Designing a minibinder for an acidic face of a cupin protein

How can a small protein grip a surface where negative charges surround hydrophobic side chains? Covering the hydrophobic groups is favorable, but it can strip water from neighboring carboxylates, which then need hydrogen bonds or positive charges in return. That was the problem posed by an aspartate-rich site on a cupin type-1 domain-containing protein from Microvirga. All structures and binding outcomes here were predictions drawn from modeled interfaces, not measurements.

The target sequence was: MAQAKGYGDPHGYNAPLGTDTYVFRSNGIVPNSSLPLIVRRGAIPPSQDDPTKAFKATFAKNGWTNAWLDSIHDYHHYHPNTHEVLGIVSGSGQIRFGGEDGDLVSVTMGDVVVVPAGVAHALINASDDFAVVGAYPNGSDYDTVRDDPKALASSQQRIAQVPLPDSDPVDGANGPLTKLWT

The starting binder, 94 residues long, was: MVRELSDREAIRLIRAGRRVYLRYLRRRGLSPSEARVDPSEADFSGEDDLSDEEKEILRLSMAFKHYRYKALEEAGLLSEEGREKLRRYRRYVE

Structure prediction before any mutation:
């Protein structure tokens, strides 16, 4: 499993401060993706009175809808039919991306993670107040597939059909996603 | 009704449900990663290890998820897998 801390288009794109990327290759169990996971540190300032409002509004403005409020599954899983954005609305946690051998990524309130279709993730540790808003391009429903090598080939076929979004969930048409997902 | 919770109330319910579920797993000698079972797939109604209050917290947290899937159905966006999940969650609102 390879992690790459990359920057945007080498010919002129400078990602916003606090932007990290990771690329996870298939490991024979989970498919992962050639598209980078994008982590945006402190991208959406939370509100004490309405902690999800800024996240849902920002995501919806940029075409990422069908939002939900929950936690993250504690087992390795991925969505083969859609990309996903996760906004950390409360608390902190450690999420392993890329499957069992993947990277442990610490997140805290205000962070946003853009997860390509197929990238496995599992919540490893979390504070008691950890909560996440998830949303999807065009409000897609999502399927959940666990780390099962028997599902790998069919999941790869499904992942290949997922279109690139027109817009970054935080910054819109000119944000990191539209430069980094090519 | 959990359908009408504010976001702050929903966060508190999610936190409470997660704490009960993690305690339940610990009593069974499982870590969350080893469990491989989504809480919606488990039947807690007969659990002697959970108090009535703990069972109610789990019911309410699952009922909150039910209404999320119900909203997808009403919007015409629910997949076949989503319909199966909606059927499973229905026990927590009836």
């Amino acid at each position: 499993m390879a992690q790459a801390k990359g920057y945007g288009d080498p010919h002129g794109y400078n990602a916003p401060l606090g932007t990290d990327t990771y690329v996870f290759r298939s490991n024979g169990i989970v498919p992962n993706s050639s598209l980078p996971l994008i982590v945006r540190r402190g991208a959406i300032p939370p509100s004490q009175d309405d902690p999800t409002k800024a996240f849902k509004a920002t995501f919806a403005k940029n075409g990422w809808t069908n939002a939900w409020l929950d936690s993250i599954h504690d087992y390795h899983h991925y969505h083969p039919n859609t990309h996903e954005v996760l906004g950390i609305v409360s608390g902190s946690g450690q999420i392993r991306f890329g499957g069992e051998d993947g990277d442990l990524v610490s997140v805290t309130m205000g962070d946003v993670v853009v997860v390509p279709a197929g990238v496995a993730h599992a919540l490893i540790n979390a504070s008691d107040d950890f909560a996440v808003v998830g949303a999807y391009p065009n409000g897609s429903d999502y399927d959940t597939v666990r780390d099962d090598p028997k599902a790998l080939a069919s999941s790869q076929q499904r992942i290949a059909q997922v279109p690139l979004p027109d817009s970054d969930p935080v910054d819109g048409a000119n944000g990191p996603l539209t430069k980094l997902w090519t | 009704m959990v359908r009408e919770l504010s976001d702050r109330e929903a966060i508190r319910l999610i936190r409470a449900g997660r704490r009960v579920y993690l305690r339940y797993l610990r009593r069974r000698g499982l870590s969350p990663s080893e469990a491989r079972v989504d809480p919606s797939e488990a039947d807690f109604s007969g659990e002697d290890d959970l108090s009535d209050e703990e069972k109610e917290i789990l019911r309410l947290s699952m009922a909150f998820k039910h209404y999320r899937y119900k909203a997808l159905e009403e919007a015409g966006l629910l997949s076949e897998e989503g319909r199966e999940k909606l059927r499973r969650y229905r026990r927590y609102v009836e």

In the starting model, the binder's first helix laid Ile11 and Ile14 against target Leu69. Its second helix offered Lys65 and Arg68 to target Asp70, while binder loop residues Arg36 and Ser79 met the target loop running from Asp141 to Asp147. Each variant carried one mutation and was compared with the parent, meaning the best design up to that point.

1. D7L, in the first helix, was predicted to weaken binding greatly. Binder Asp7 had hydrogen-bonded to target Thr52 and formed a salt bridge with target Lys56, despite lying near the target's negative Asp50. Leucine could supply neither interaction, which probably mattered, although the variant could not be placed reliably enough to read its contacts. The starting design remained the parent.

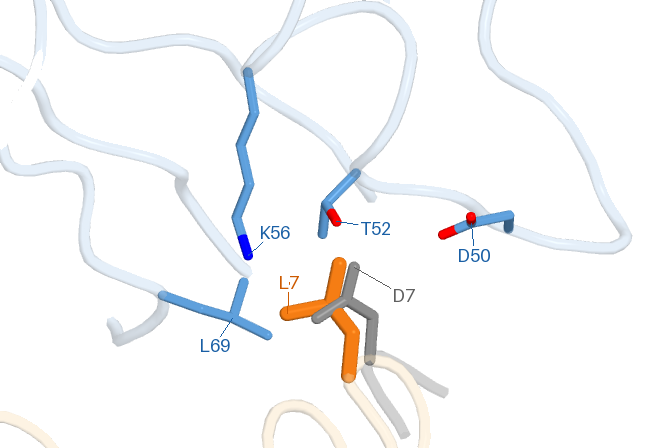
D7L overlaid on the parent's pose, with the old side chain gray, the new one orange, and target Asp50, Thr52, Lys56 and Leu69 blue. Throughout, dashed lines are the polar contacts of just the one model drawn; the text follows the consensus of the predictions, so the two can differ.

2. S61Y, in the second helix, was expected to help a great deal. Binder Ser61 had made no lasting contact with the target, whereas tyrosine hydrogen-bonded to target Asp70. The longer side chain apparently carried a hydroxyl to a carboxylate that serine could not reach. Among other shifts, binder Arg68 gained a hydrogen bond to target Tyr142, and binder Asp7 lost its salt bridge. This variant became the parent.

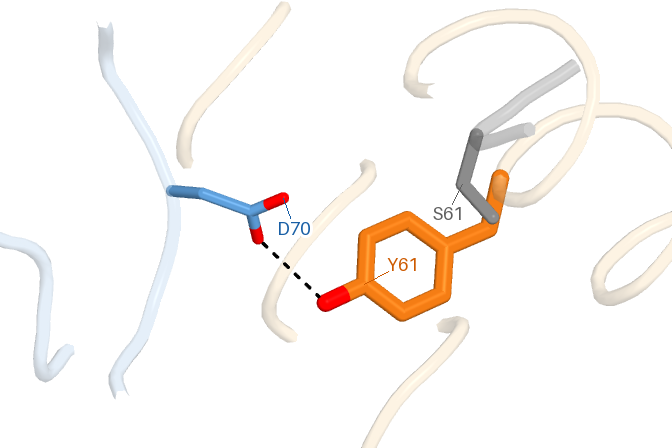
S61Y beside target Asp70.

3. With R68M, also in the second helix, predicted binding weakened. Binder Arg68 had rested against target Trp68, paired with target Asp70 and hydrogen-bonded to target Tyr142. Methionine kept the tryptophan contact and added one with target Leu69, but gave up both polar interactions. Extra hydrophobic contact seemed a poor exchange for arginine's charged tip, and arginine stayed.

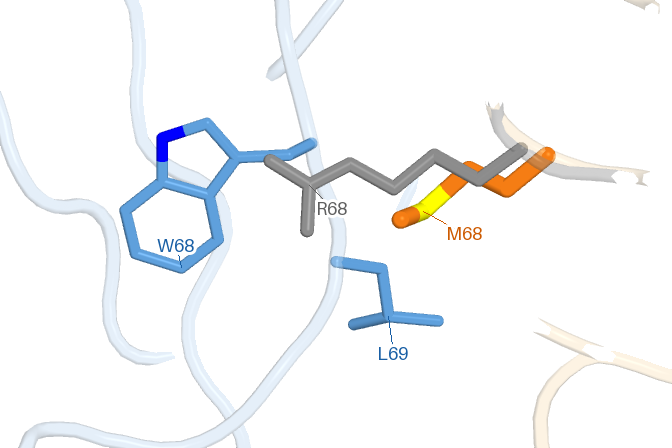
R68M near target Trp68 and Leu69, with the parent overlaid on the new pose.

4. Back in the first helix, D7R was expected to hurt severely. In the parent, binder Asp7 sat against target Pro51 and Thr52, hydrogen-bonding to both the backbone and side chain of the threonine. With arginine, no dependable binding arrangement emerged. A positive charge might have looked attractive near target Asp50, but this spot apparently needed a short hydrogen-bond acceptor.

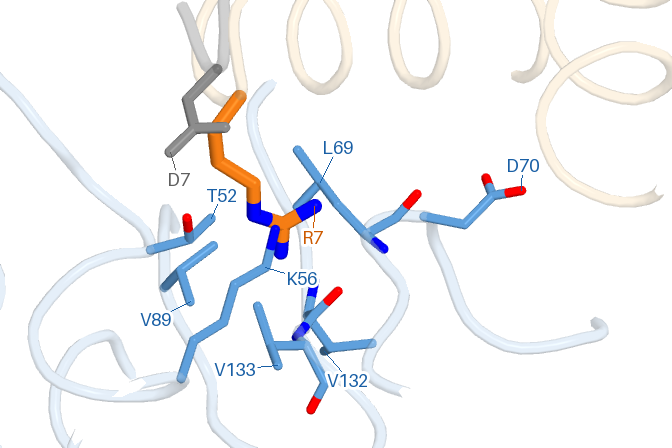
D7R overlaid on the parent's pose, among target residues including Thr52, Lys56, Leu69 and Asp70.

5. The second-helix mutation F64L was predicted to weaken binding. Binder Phe64 had only grazed target Leu69, and leucine made no persistent target contact. Nearby interactions shifted, including the loss of binder Asp7's bond to the backbone of target Thr52. The ring may have helped position its neighbors, since its own light contact hardly explained the result.

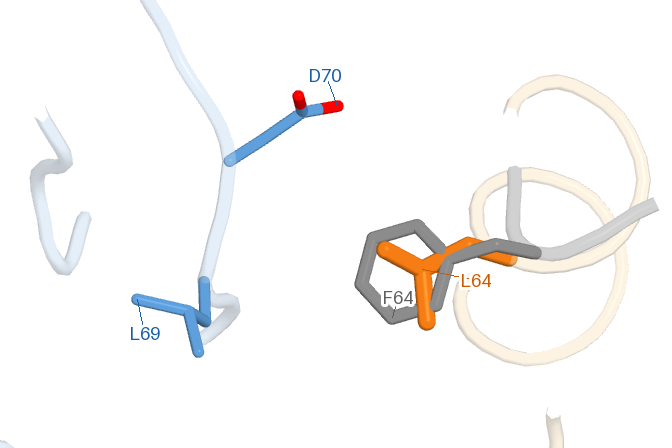
F64L with target Leu69 and Asp70.

6. S79D, in the loop after the second helix, brought a large drop in predicted binding. Binder Ser79 had nestled against target Asp141 and hydrogen-bonded to it through its own backbone. Aspartate lost those contacts and put a negative charge near target Asp143. Repulsion from this acidic loop was the likely cause, and serine was retained.

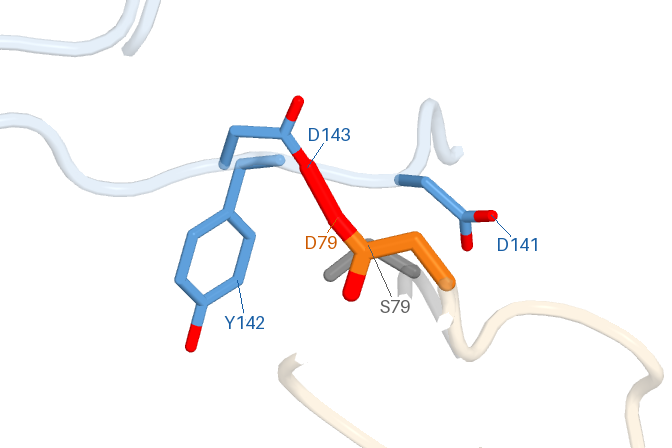
S79D beside target Asp141, Tyr142 and Asp143.

7. R15A, in the first helix, was predicted to strengthen binding. Binder Arg15 had leaned on target Asp128 without forming a salt bridge, and alanine only skimmed target Asp128 and Asp129. Removing a long, flexible side chain may have let the helix settle differently: binder Arg8, Ile14 and Arg18 gained contacts with target Pro51, Ser71 and Leu123, respectively, though some other contacts disappeared. The mutation was carried forward.

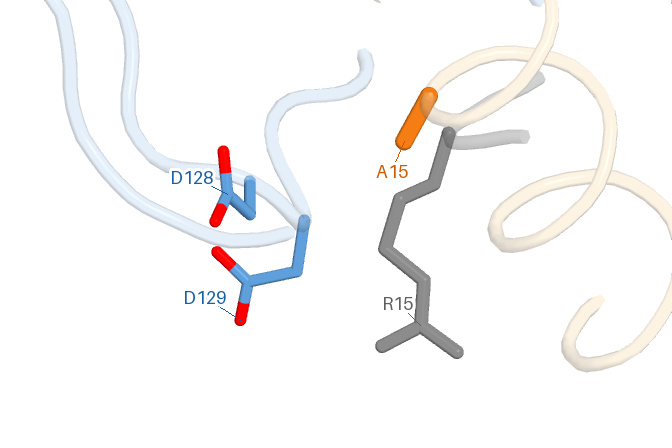
R15A facing target Asp128 and Asp129.

8. The loop mutation L78H was expected to hurt badly. Binder Leu78 had been in marginal contact with target Asp141, and histidine found no regular partner. Losses appeared elsewhere, including the hydrogen bonds from binder Ser79 to target Asp141 and from binder Asp38 to target Tyr75. Perhaps leucine supported the binder's own shape in a way that the more polar histidine could not.

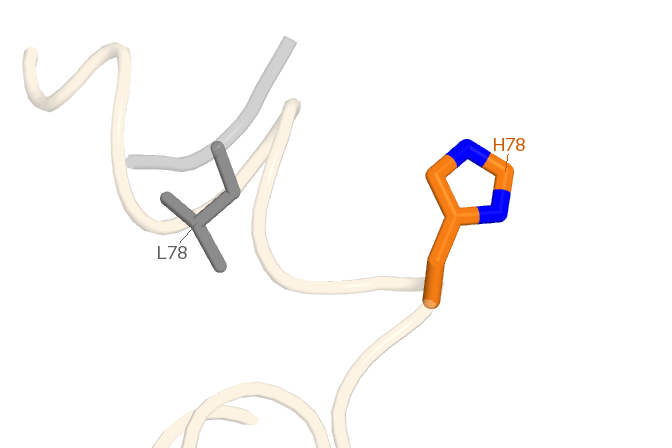
L78H with the parent overlaid on the new pose and no target residue near enough to draw.

9. R8E, a charge reversal in the first helix, left predicted binding about the same. Binder Arg8 had touched target Pro51, while glutamate made no sustained contact, and binder Asp7 and Ile11 also lost touch with that proline. Position 8 seemed to contribute little through its charge. With no clear gain, the parent stood.

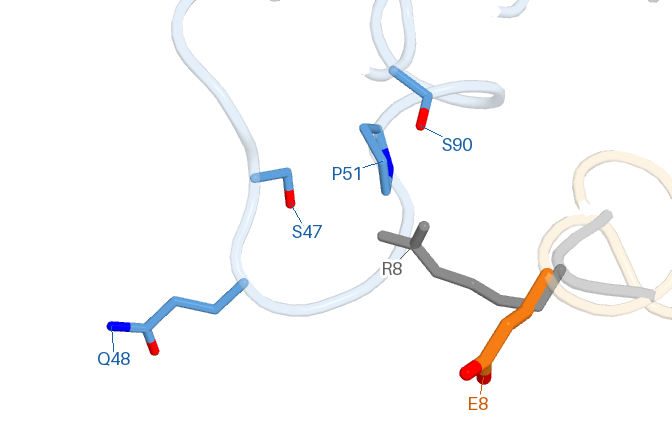
R8E near target Ser47, Gln48, Pro51 and Ser90.

10. F64S, in the second helix, was expected to hurt. Serine lost the faint contact between binder Phe64 and target Leu69, and binder Leu22 came away from target Asp74. Both a hydrophobic replacement and a small polar one had now fallen short, suggesting that the size or shape of the aromatic ring mattered.

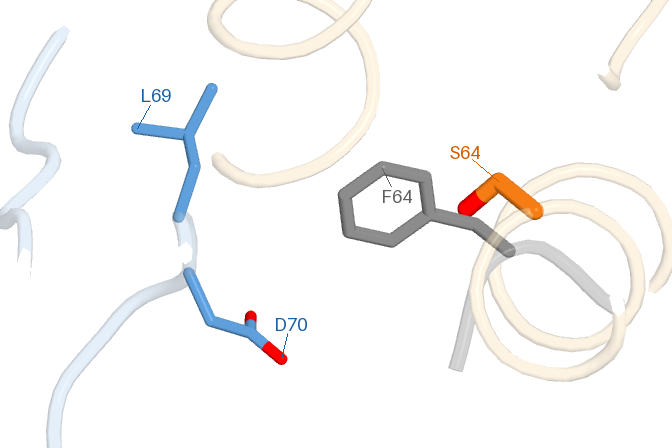
F64S with target Leu69 and Asp70.

11. For I11K, in the first helix, the prediction was much weaker binding. Binder Ile11 had fitted among target Pro51, Leu69, Ser90 and Ala131, a largely nonpolar patch. The lysine variant yielded no trustworthy placement on the target. Burying a charge in that patch was probably too costly, however acidic the surrounding surface.

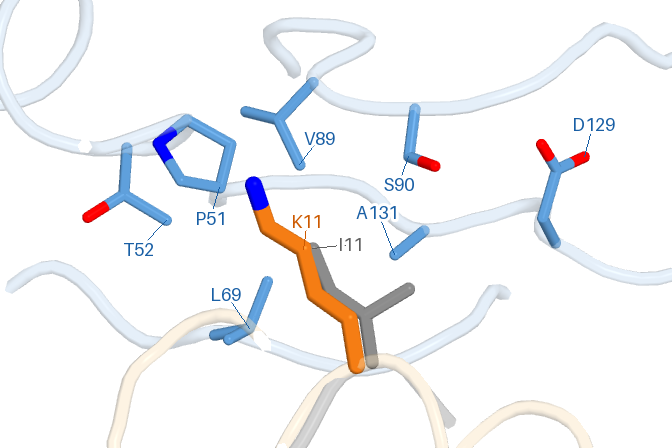
I11K overlaid on the parent's pose, among target residues including Pro51, Leu69, Ser90 and Ala131.

12. L77A, in the loop after the second helix, was expected to help. Alanine preserved the contact that binder Leu77 had made with target Asn66, so the extra bulk appeared unnecessary. Meanwhile, binder Ser79 exchanged its hydrogen bonds to target Asp141 for one to the backbone of target Tyr142. The smaller residue may have allowed a better fit between the loops, and this variant became the parent.

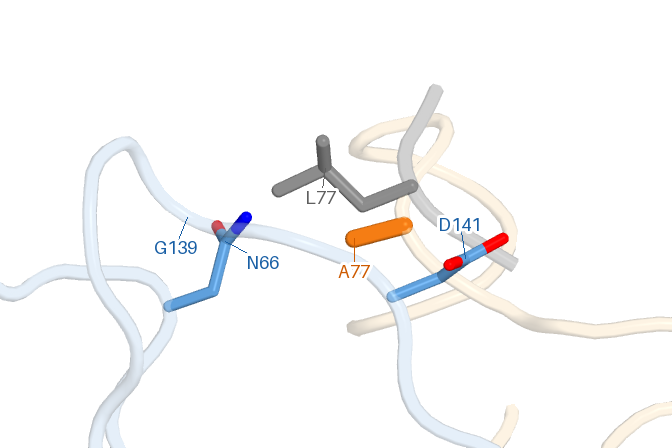
L77A with target Asn66, Gly139 and Asp141.

13. In the same loop, S79Y was predicted to weaken binding sharply. Binder Ser79 had lain against target Asp141 and hydrogen-bonded to target Asp143 and the backbone of target Tyr142. Tyrosine kept none of this, and the distant binder Ile11 lost contact with target Pro51 and Leu69. The substitution that had supplied reach at position 61 was probably too bulky where serine already reached its partners.

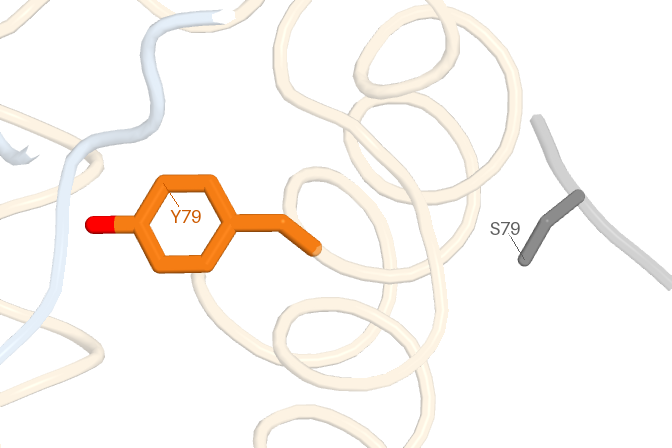
S79Y with the parent overlaid on the new pose and no target residue within drawing range.

14. D7N, in the first helix, was expected to hurt. Asparagine kept a hydrogen bond to target Thr52 and touched target Asp50 without the charge repulsion. However, it lost aspartate's close fit against target Pro51 and Thr52, and binder Ile11 slipped from target Pro51 and Leu69. Together with the leucine and arginine variants, this suggested that a small polar group did part of the job, while the carboxylate did it better.

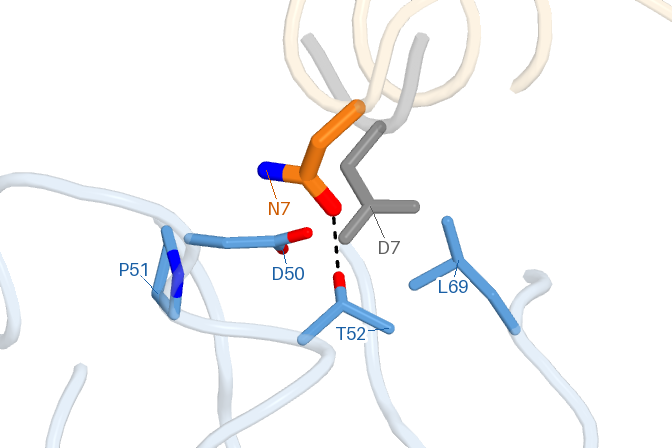
D7N among target Asp50, Pro51, Thr52 and Leu69.

15. V37Y, in the loop between the first two helices, was predicted to make little difference. Valine and tyrosine alike only brushed target Tyr75 and Arg146. The larger ring established no new interaction, as might be expected at the rim of an interface, and the parent kept valine.

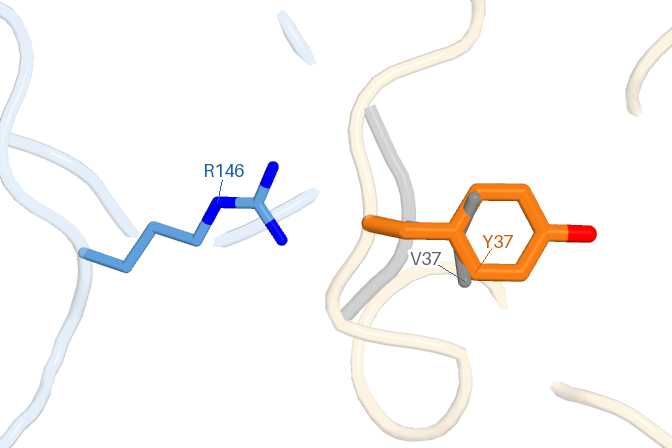
V37Y near target Arg146.

16. A15N, in the first helix, was expected neither to help nor to hurt appreciably. Asparagine made fuller contact than alanine with target Asp128 and Asp129, and hydrogen-bonded to the backbone of target Phe130. Those gains may only have repaid the cost of ordering and dehydrating a polar side chain, a cost that could also have counted against the original arginine. Alanine remained.

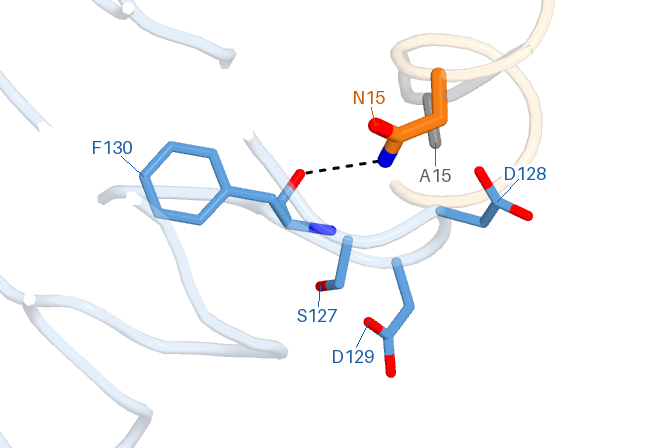
A15N beside target Ser127, Asp128, Asp129 and Phe130.

17. L72A, in the second helix, was predicted to strengthen binding. Binder Leu72 had pressed against target Asn66 and Tyr142, whereas alanine scarcely reached the asparagine. Elsewhere, the backbone of binder Ala77 gained a hydrogen bond to target Asn66, and binder Arg36 gained close contact with target Asp147. Trimming the leucine may have let other groups approach more closely. The mutation was kept.

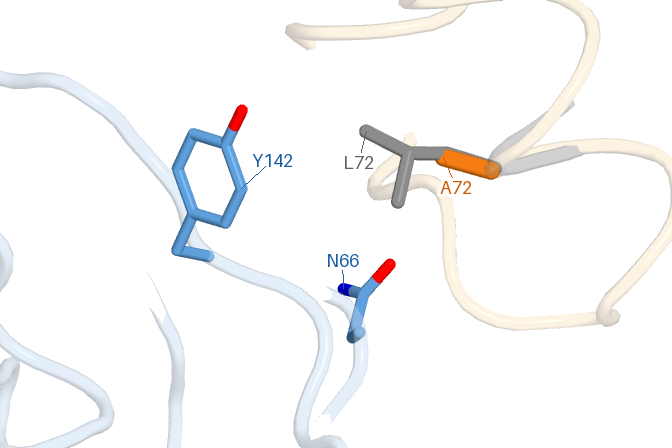
L72A with target Asn66 and Tyr142.

The best design overall combined S61Y, R15A, L77A and L72A. Its interface was modeled with confidence, and it was predicted to bind far more strongly than the starting design.

Its sequence was: MVRELSDREAIRLIAAGRRVYLRYLRRRGLSPSEARVDPSEADFSGEDDLSDEEKEILRLYMAFKHYRYKAAEEAGALSEEGREKLRRYRRYVE

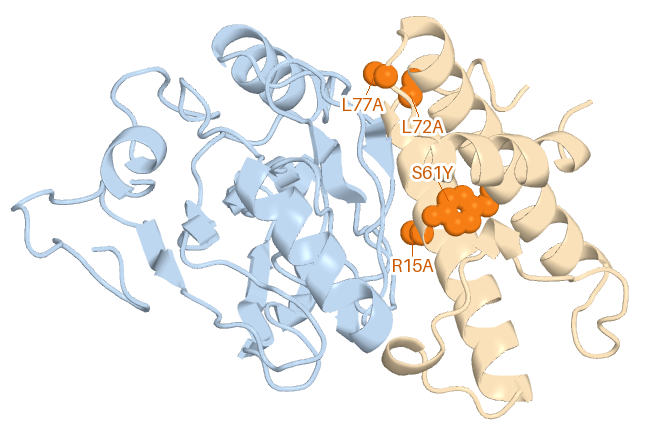
The final complex, with the target pale blue, the binder pale orange, and the side chains changed by S61Y, R15A, L77A and L72A as orange spheres.

So what did this target want from a binder? On the first helix, the predictions favored aspartate at position 7, bonded to target Thr52, and hydrophobic isoleucine at position 11, seated by target Pro51 and Leu69. On the second, they favored tyrosine at 61 and arginine at 68 as polar partners for target Asp70, with phenylalanine at 64 beside target Leu69. Facing the acidic loop around target Asp143, they preferred a small, neutral serine at binder position 79, with leucine next to it at 78. Binder Arg18, Arg19, Arg36 and Lys65 also formed modeled salt bridges with target aspartates, though no variant tested them.

The predictions favored less bulk at binder positions 15, 72 and 77, where alanine served well, and tolerated the mutations tried at 8 and 37. They argued against a charge in the hydrophobic patch, an acid or a large ring at 79, and the exchange of well-placed polar groups for hydrophobic ones. Even on this acidic surface, the favored side chain was the one whose size and chemistry suited its immediate neighbors.